Scientist: The target is a bacterial DUF218 domain-containing protein, with this sequence: MKVLIVLGSPNSETGDLGQVALDRLEYCFDIFESKDNCIICTGGFGEHFNTAPLPHADYAIKYLKEKGLSAENFLESALSANTVEDAVLSKKIVLGHNLNAVVVITSDYHVERVKLIFDEILGFDQMEYVGVKHDISEEEMVKLLEHEKKAINAILSKGLYY

The starting minibinder is: MEEVSVKGFNPEKKQYLIADAYAKDGKAHLYTFLVYGDGSSTSEIDATPKTKEELIEVAAKVLAEMGYTDVEEID

Here is the predicted structure of the unmutated complex.
Amino acid sequence: MKVLIVLGSPNSETGDLGQVALDRLEYCFDIFESKDNCIICTGGFGEHFNTAPLPHADYAIKYLKEKGLSAENFLESALSANTVEDAVLSKKIVLGHNLNAVVVITSDYHVERVKLIFDEILGFDQMEYVGVKHDISEEEMVKLLEHEKKAINAILSKGLYY
Amino acid sequence: MEEVSVKGFNPEKKQYLIADAYAKDGKAHLYTFLVYGDGSSTSEIDATPKTKEELIEVAAKVLAEMGYTDVEEID
Repeated sequence: MKVLIVLGSPNSETGDLGQVALDRLEYCFDIFESKDNCIICTGGFGEHFNTAPLPHADYAIKYLKEKGLSAENFLESALSANTVEDAVLSKKIVLGHNLNAVVVITSDYHVERVKLIFDEILGFDQMEYVGVKHDISEEEMVKLLEHEKKAINAILSKGLYY
Repeated sequence: MEEVSVKGFNPEKKQYLIADAYAKDGKAHLYTFLVYGDGSSTSEIDATPKTKEELIEVAAKVLAEMGYTDVEEID
């Protein structure tokens, strides 16, 4: 049994999924195999992440169910406020199940930072990281990558809090 | 004026926030983003910093209002 951990991204105050979240969820749906896969959706609440009435993961699960998945395809949700909590809460869920592989689904510009965090906190033997592509201009992508580099350097110098 | 980057820490959230700041047209422009997450935001502050140090002070004040203290400049 392989688990697909789909990392959340900011949603609107009314719970509308942004294009980043939709792209990650579409990839998850496209690779999903009902007989060998299960899904963890991440994301709870946070001022710069989700101020809507329900956890981000609830909106993500609703989207995937509308595409044809059923409740039995999901494990518990990781109701996290940030990427470090994504890894901490996902670890607890993963270790509570008999799984032999983990796939973490995030964005191409973010995947290096996600790998840095998940390798330290979860550190599962069979781990794969997927960075989904988005329709983002080259100029915006350069800025995102510059910001990612600064965040990665901060982690390398200060470590992780968990 | 050149861009500056600063980093602050919020002990309650166990989170770092980085701000990239520059001055233009009588305003300080900030882009803030989480070290441990995807969250980001933009803001404009009515301020006319004339030195790098003044721009850092504007950014540190914004971070402090958000709960991020111990602000330091980063590369």

Colleague: All structures and binding changes here are computed rather than measured, and reflect how a structure prediction model rates each variant's interface.

Scientist: What happens if the binder takes F9E and D38L together?

Colleague: That design is expected to be a weaker binder. Originally Phe9, on the binder's first strand, rests against target Tyr161, while the loop residue Asp38 forms a salt bridge with target Arg24 and a hydrogen bond with target His110. The variant cannot be placed reliably, so its contacts are unknown. Losing either the ring or the charge could be responsible.

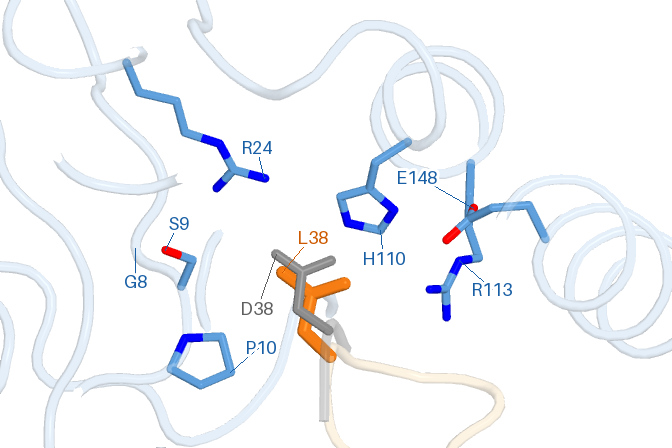
The D38L swap near target Arg24, His110 and Arg113, with the old side chain in gray, the new one in orange and target residues in blue. The close-ups each come from a single predicted structure, whose polar contacts are dashed; some don't hold up in repeat predictions, and the text doesn't count them.

Scientist: And K13N alone, from the same start?

Colleague: It too is predicted to bind more weakly. Lys13, in a binder loop, pairs with target Glu47, and a neutral asparagine cannot make that salt bridge. That is a plausible cause, though the new binding arrangement is too uncertain to confirm it.

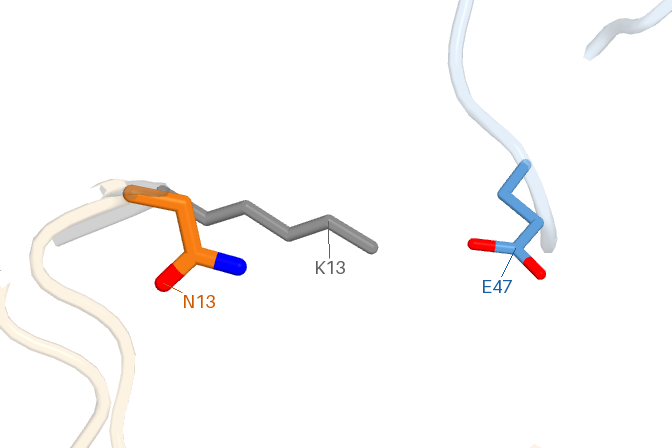
The K13N swap beside target Glu47.

Scientist: What about Y16F, on the second strand?

Colleague: Expected binding is about the same, so the starting design remains the current lead. Binder Tyr16 lies against target Lys158 and Tyr161, whereas phenylalanine, lacking the hydroxyl, only grazes Tyr161. Binder Tyr36 also loses its hydrogen bond to the backbone of target Gly159, and binder Asp38 its packing against target His110, at no evident cost.

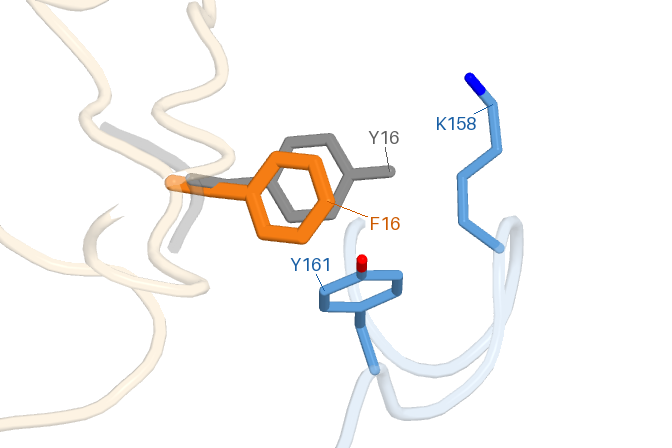
The Y16F swap with target Lys158 and Tyr161.

Scientist: Suppose the ring goes altogether, with Y16S plus E3N?

Colleague: Predicted binding is again essentially unchanged, and neither swap is kept. The binder's loop residue Glu3 had a salt bridge with target Lys150, and neither Asn3 nor Ser16 holds a lasting contact. Meanwhile binder Lys7 settles against target Ala154 and no longer crowds the positive charge of target Lys158. That relief may offset the losses, or the lost contacts may simply matter little.

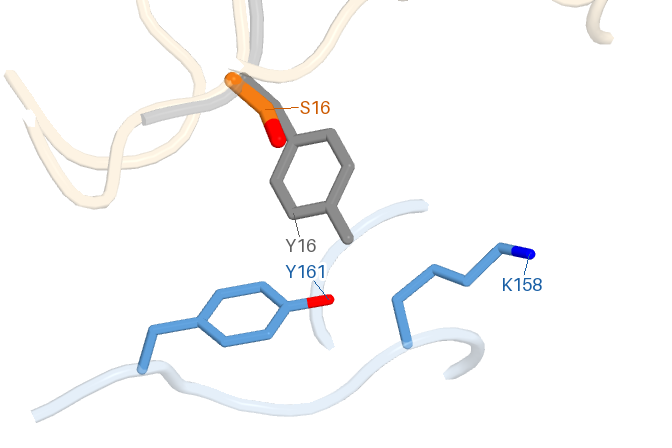
The Y16S swap with target Lys158 and Tyr161.

Scientist: How does a design with D20N and V35W fare?

Colleague: The expectation is a much weaker binder. Asp20, on the binder's second strand, makes a hydrogen bond to target His147 and a salt bridge to target Lys150. Val35, in a binder loop, fits against target Ala154 and Ile155 while its backbone bonds to target Arg113. No dependable structure emerges for the altered complex. Asparagine removes a charge and tryptophan may be too bulky for the valine's space, but their effects cannot be separated.

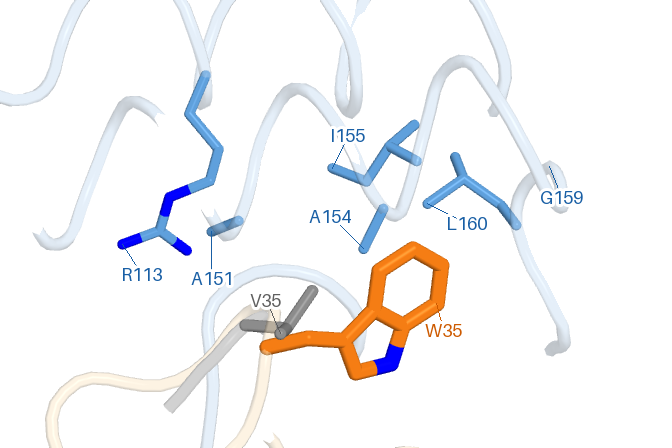
The V35W swap among target Arg113, Ala151, Ala154 and Ile155.

Scientist: And I18F with Y36V?

Colleague: That pair is expected to give a weaker binder. Binder Ile18, on the second strand, leans on target Lys150. Binder Tyr36 reaches from its loop to target Asn82, Val84, Ile155 and Leu160, and hydrogen bonds to the backbone of target Gly159. Valine has neither that reach nor a hydroxyl, and phenylalanine could crowd position 18. Both are inferences, since the variant's placement is unresolved.

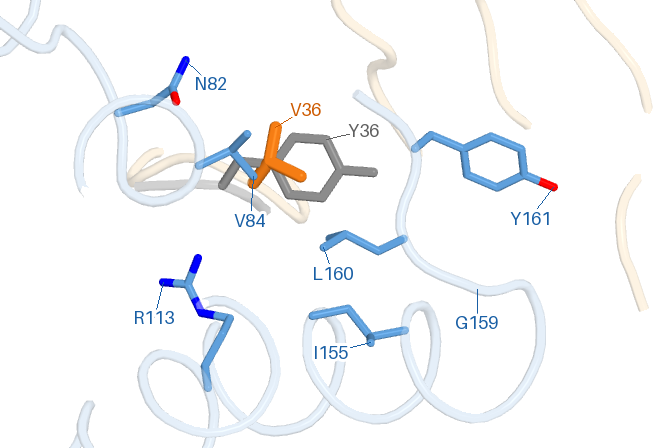
The Y36V swap among target Asn82, Val84, Ile155, Gly159 and Leu160.

Scientist: What does D38E do?

Colleague: It is expected to make a much stronger binder, and this design becomes the current lead. Binder Glu38 keeps the salt bridge with target Arg24 and still lies against target His110, but its hydrogen bond now goes to target Tyr109. It no longer touches target Pro10 or sits close to the negative charge of target Glu148, and binder Tyr36 gives up its packing with target Asn82. The extra methylene probably lets the carboxylate reach better partners with less repulsion.

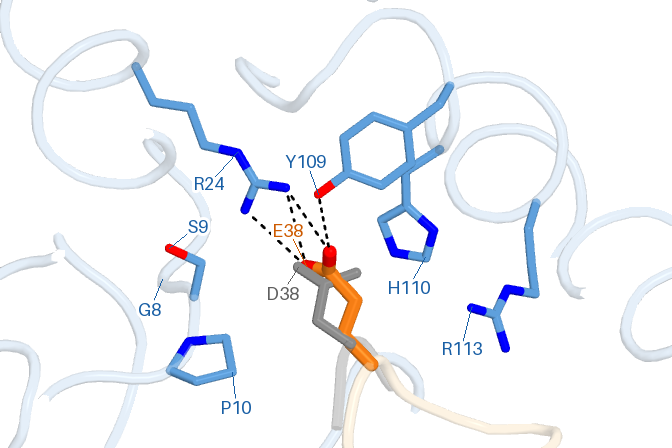
The D38E swap with target Pro10, Arg24, Tyr109 and His110.

Scientist: Building on that, what about Y16L and E38L?

Colleague: Predicted binding falls sharply. Binder Leu16 still meets target Lys158, and binder Leu38 still meets target His110, but the links to target Arg24 and Tyr109 are gone. Elsewhere binder Val35 gains contact with target Ala151, while binder Tyr36 loses a hydrogen bond to the backbone of target Tyr161. The missing carboxylate is the likelier cause, although Y16L may contribute.

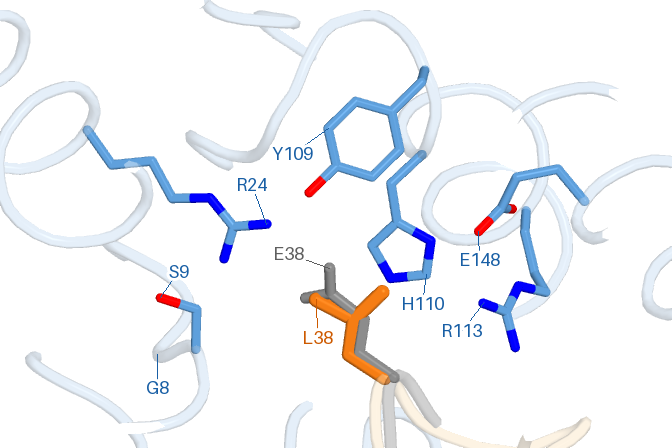
The E38L swap with target Arg24, Tyr109, His110 and Glu148.

Scientist: What comes of S5M together with Y31Q?

Colleague: A much weaker binder is expected. On the binder's first strand, Ser5 hydrogen bonds to target Lys150, and methionine offers only packing in its place. On the third strand, Tyr31 rests against target His147, a contact glutamine does not maintain. Binder Asp20 also loses its hydrogen bond to that histidine, binder Tyr16 its contact with target Lys158, and binder Tyr36 its bond to target Gly159. Together the swaps seem to loosen the sheet's hold along this target helix.

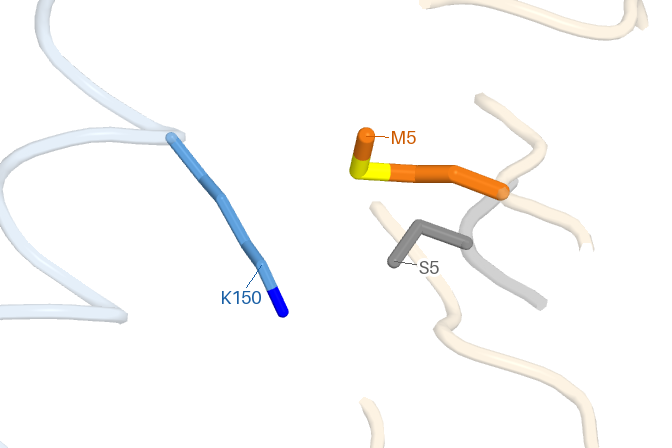
The S5M swap beside target Lys150.

Scientist: And E38T with D75L?

Colleague: This design is also predicted to be a far weaker binder than the current lead. Binder Thr38 stays against target His110, but it is short and uncharged, and engages neither Arg24 nor Tyr109 on the target. Position 75, at the binder's end, only brushes target Lys150 with either side chain. The contacts therefore point toward position 38, without isolating it.

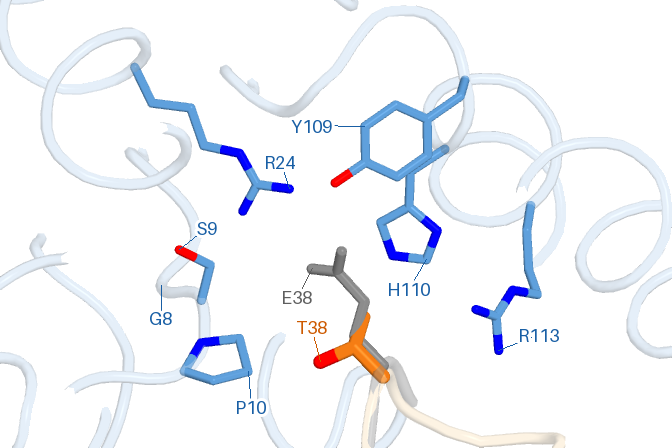
The E38T swap with target Arg24, Tyr109 and His110.

Scientist: How about Q15L and S41G?

Colleague: The design is expected to be a stronger binder, and both swaps join D38E in the current lead. Binder position 15, on the second strand, makes only glancing contact with target Asn82 before and after. Ser41, on the fourth strand, skims target His48, and glycine has no lasting contact. Those local changes do not explain the gain. Binder Tyr36 does add a backbone-to-backbone hydrogen bond with target Val84, so its loop may sit better, but neither swap can be credited alone.

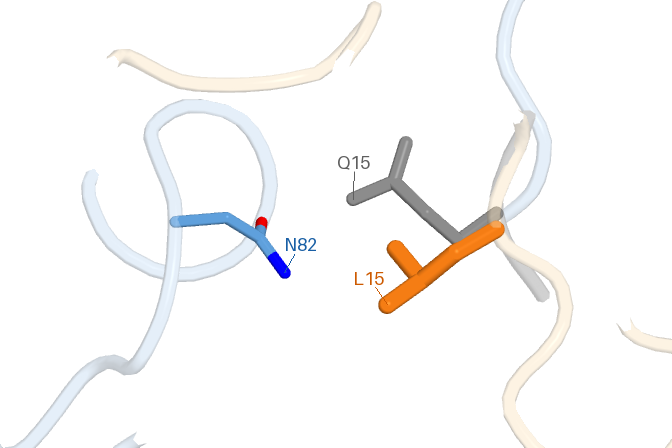
The Q15L swap beside target Asn82.

Scientist: What if D20W is made by itself?

Colleague: Expect a much weaker binder. Binder Asp20 ties together target His147 and Lys150 through its hydrogen bond and salt bridge, whereas tryptophan finds no stable partner. The backbone of binder Leu34 switches its hydrogen bond from target Arg113 to target His147, and binder Tyr16 comes away from target Lys158. Because this is a single swap, it is good evidence that the site suits a small acid far better than a large ring.

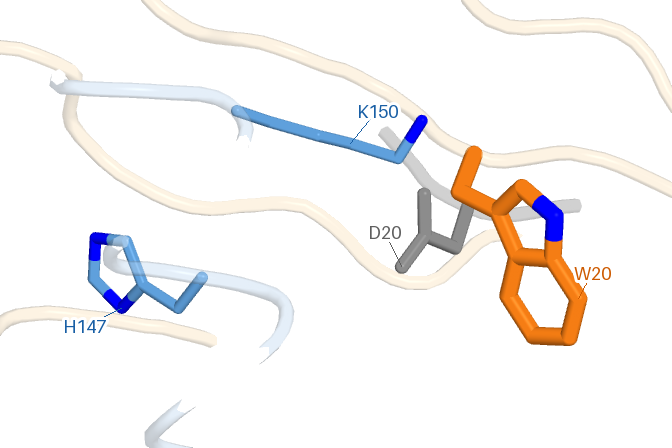
The D20W swap with target His147 and Lys150.

Scientist: And Y68N?

Colleague: It is modelled as a weaker binder. Tyr68, in a binder loop, has only marginal contact with target His48, and asparagine has none that persists. So small a loss hardly explains the result. The ring might help support the binder's own fold, but that is conjecture.

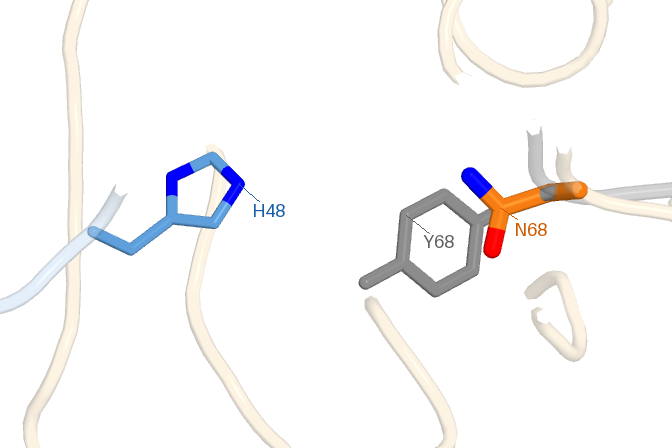
The Y68N swap beside target His48.

Scientist: What happens with E38D and K50E?

Colleague: Binding is expected to be much weaker. Binder Asp38 keeps the salt bridge to target Arg24 and touches target Pro10, but it loses target Tyr109 and His110 and again lies near target Glu148. Binder Tyr16 and Tyr36 also lose their respective contacts with target Lys158 and Gly159. Binder position 50, in a loop, has no regular contact either way, though reversing its charge could act indirectly. The result fits the idea that position 38 needs length as well as charge.

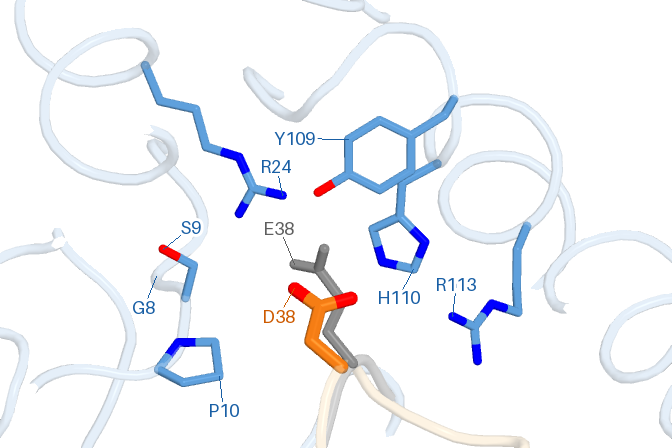
The E38D swap with target Pro10, Arg24, Tyr109 and His110.

Scientist: What about S40A combined with E72S?

Colleague: The prediction is a weaker binder, so the current lead stands. Binder position 40, on the fourth strand, only just reaches target His48 as either serine or alanine. Glu72, in a binder loop, has a faint contact with target Lys158 that serine lacks. Binder Tyr16 also loses its packing against that lysine, while the charge of binder Lys7 moves away from it. Removing an acid near target Lys158 may matter, but these contacts give only a partial explanation.

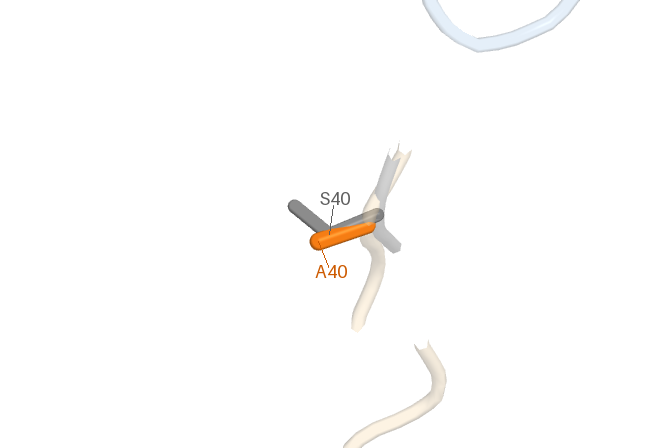
The S40A swap, with no target residue near enough to be drawn.

Scientist: And K7E with Y16F?

Colleague: This one is expected to be a stronger binder, and it becomes the current lead. Lys7, on the binder's first strand, placed a positive charge beside target Lys158, and Glu7 forms a salt bridge there instead. Binder Phe16 lies against both Lys158 and Tyr161 of the target, where the preceding lead's tyrosine packed only against the lysine. Y16F alone made no real difference earlier, which suggests the charge reversal matters more, but that was in a different background and the two may cooperate.

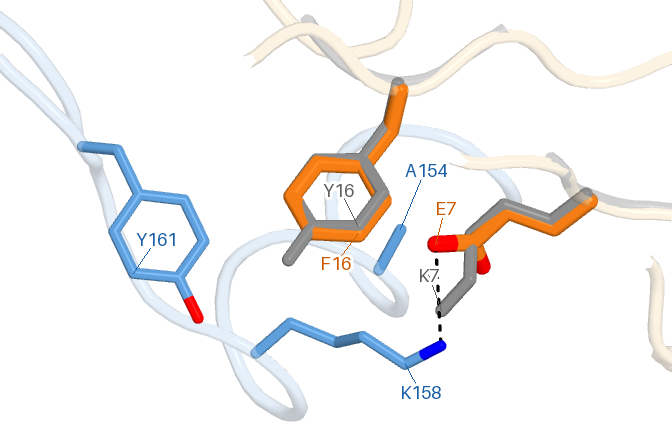
The K7E and Y16F swaps with target Ala154, Lys158 and Tyr161.

Scientist: Which design is best overall?

Colleague: That last one, which carries K7E, Q15L, Y16F, D38E and S41G. It is expected to be a much stronger binder than the start, and its interface is predicted with confidence. Its sequence is: MEEVSVEGFNPEKKLFLIADAYAKDGKAHLYTFLVYGEGSGTSEIDATPKTKEELIEVAAKVLAEMGYTDVEEID

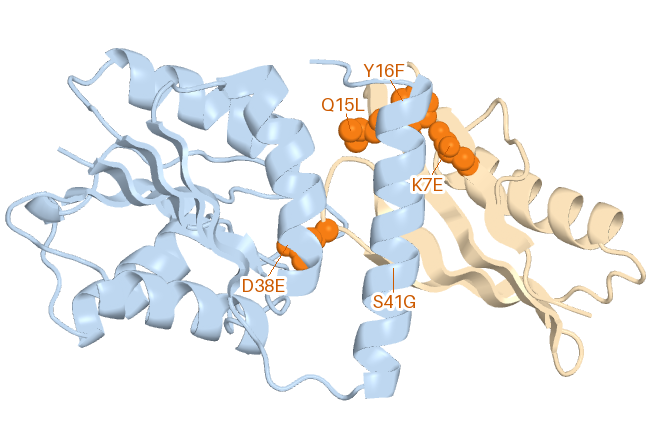
The whole final complex, with the target in pale blue, the binder in pale orange and side chains that differ from the start as orange spheres.

Scientist: So what does this target want from a binder?

Colleague: Most clearly, the predictions favor glutamate at binder position 38, long enough to reach target Tyr109 while pairing with target Arg24. Designs with aspartate, threonine or leucine there all fare worse. Just before it, the backbone of binder Leu34, Val35 and Gly37 hydrogen bonds to target Arg113. The favored loop keeps a compact hydrophobic residue at 35 and a tyrosine at 36, which nestles among target Val84, Ile155, Leu160 and Tyr161 and bonds to the target's backbone.

Along the target helix bearing His147, Lys150 and Lys158, the predictions favor acids at binder positions 7 and 20 and a hydrogen-bonding serine at 5. Binder Ile18, Tyr31 and Phe33 supply the surrounding packing, and binder Phe9 and Phe16 cover target Tyr161, though position 16 appears fairly tolerant. Binder Leu15 and Gly41 help as a pair, for reasons that remain unclear.

The predictions argue against shortening or neutralizing binder Glu38, putting a large ring at position 20 and, less firmly, facing target Lys158 with a positive charge. Binder Lys13 and Tyr68 are best retained, since asparagine at either lowers predicted binding. Enlarging Val35 or removing the rings at binder positions 9, 31 and 36 also looks risky, although that evidence comes only from paired swaps.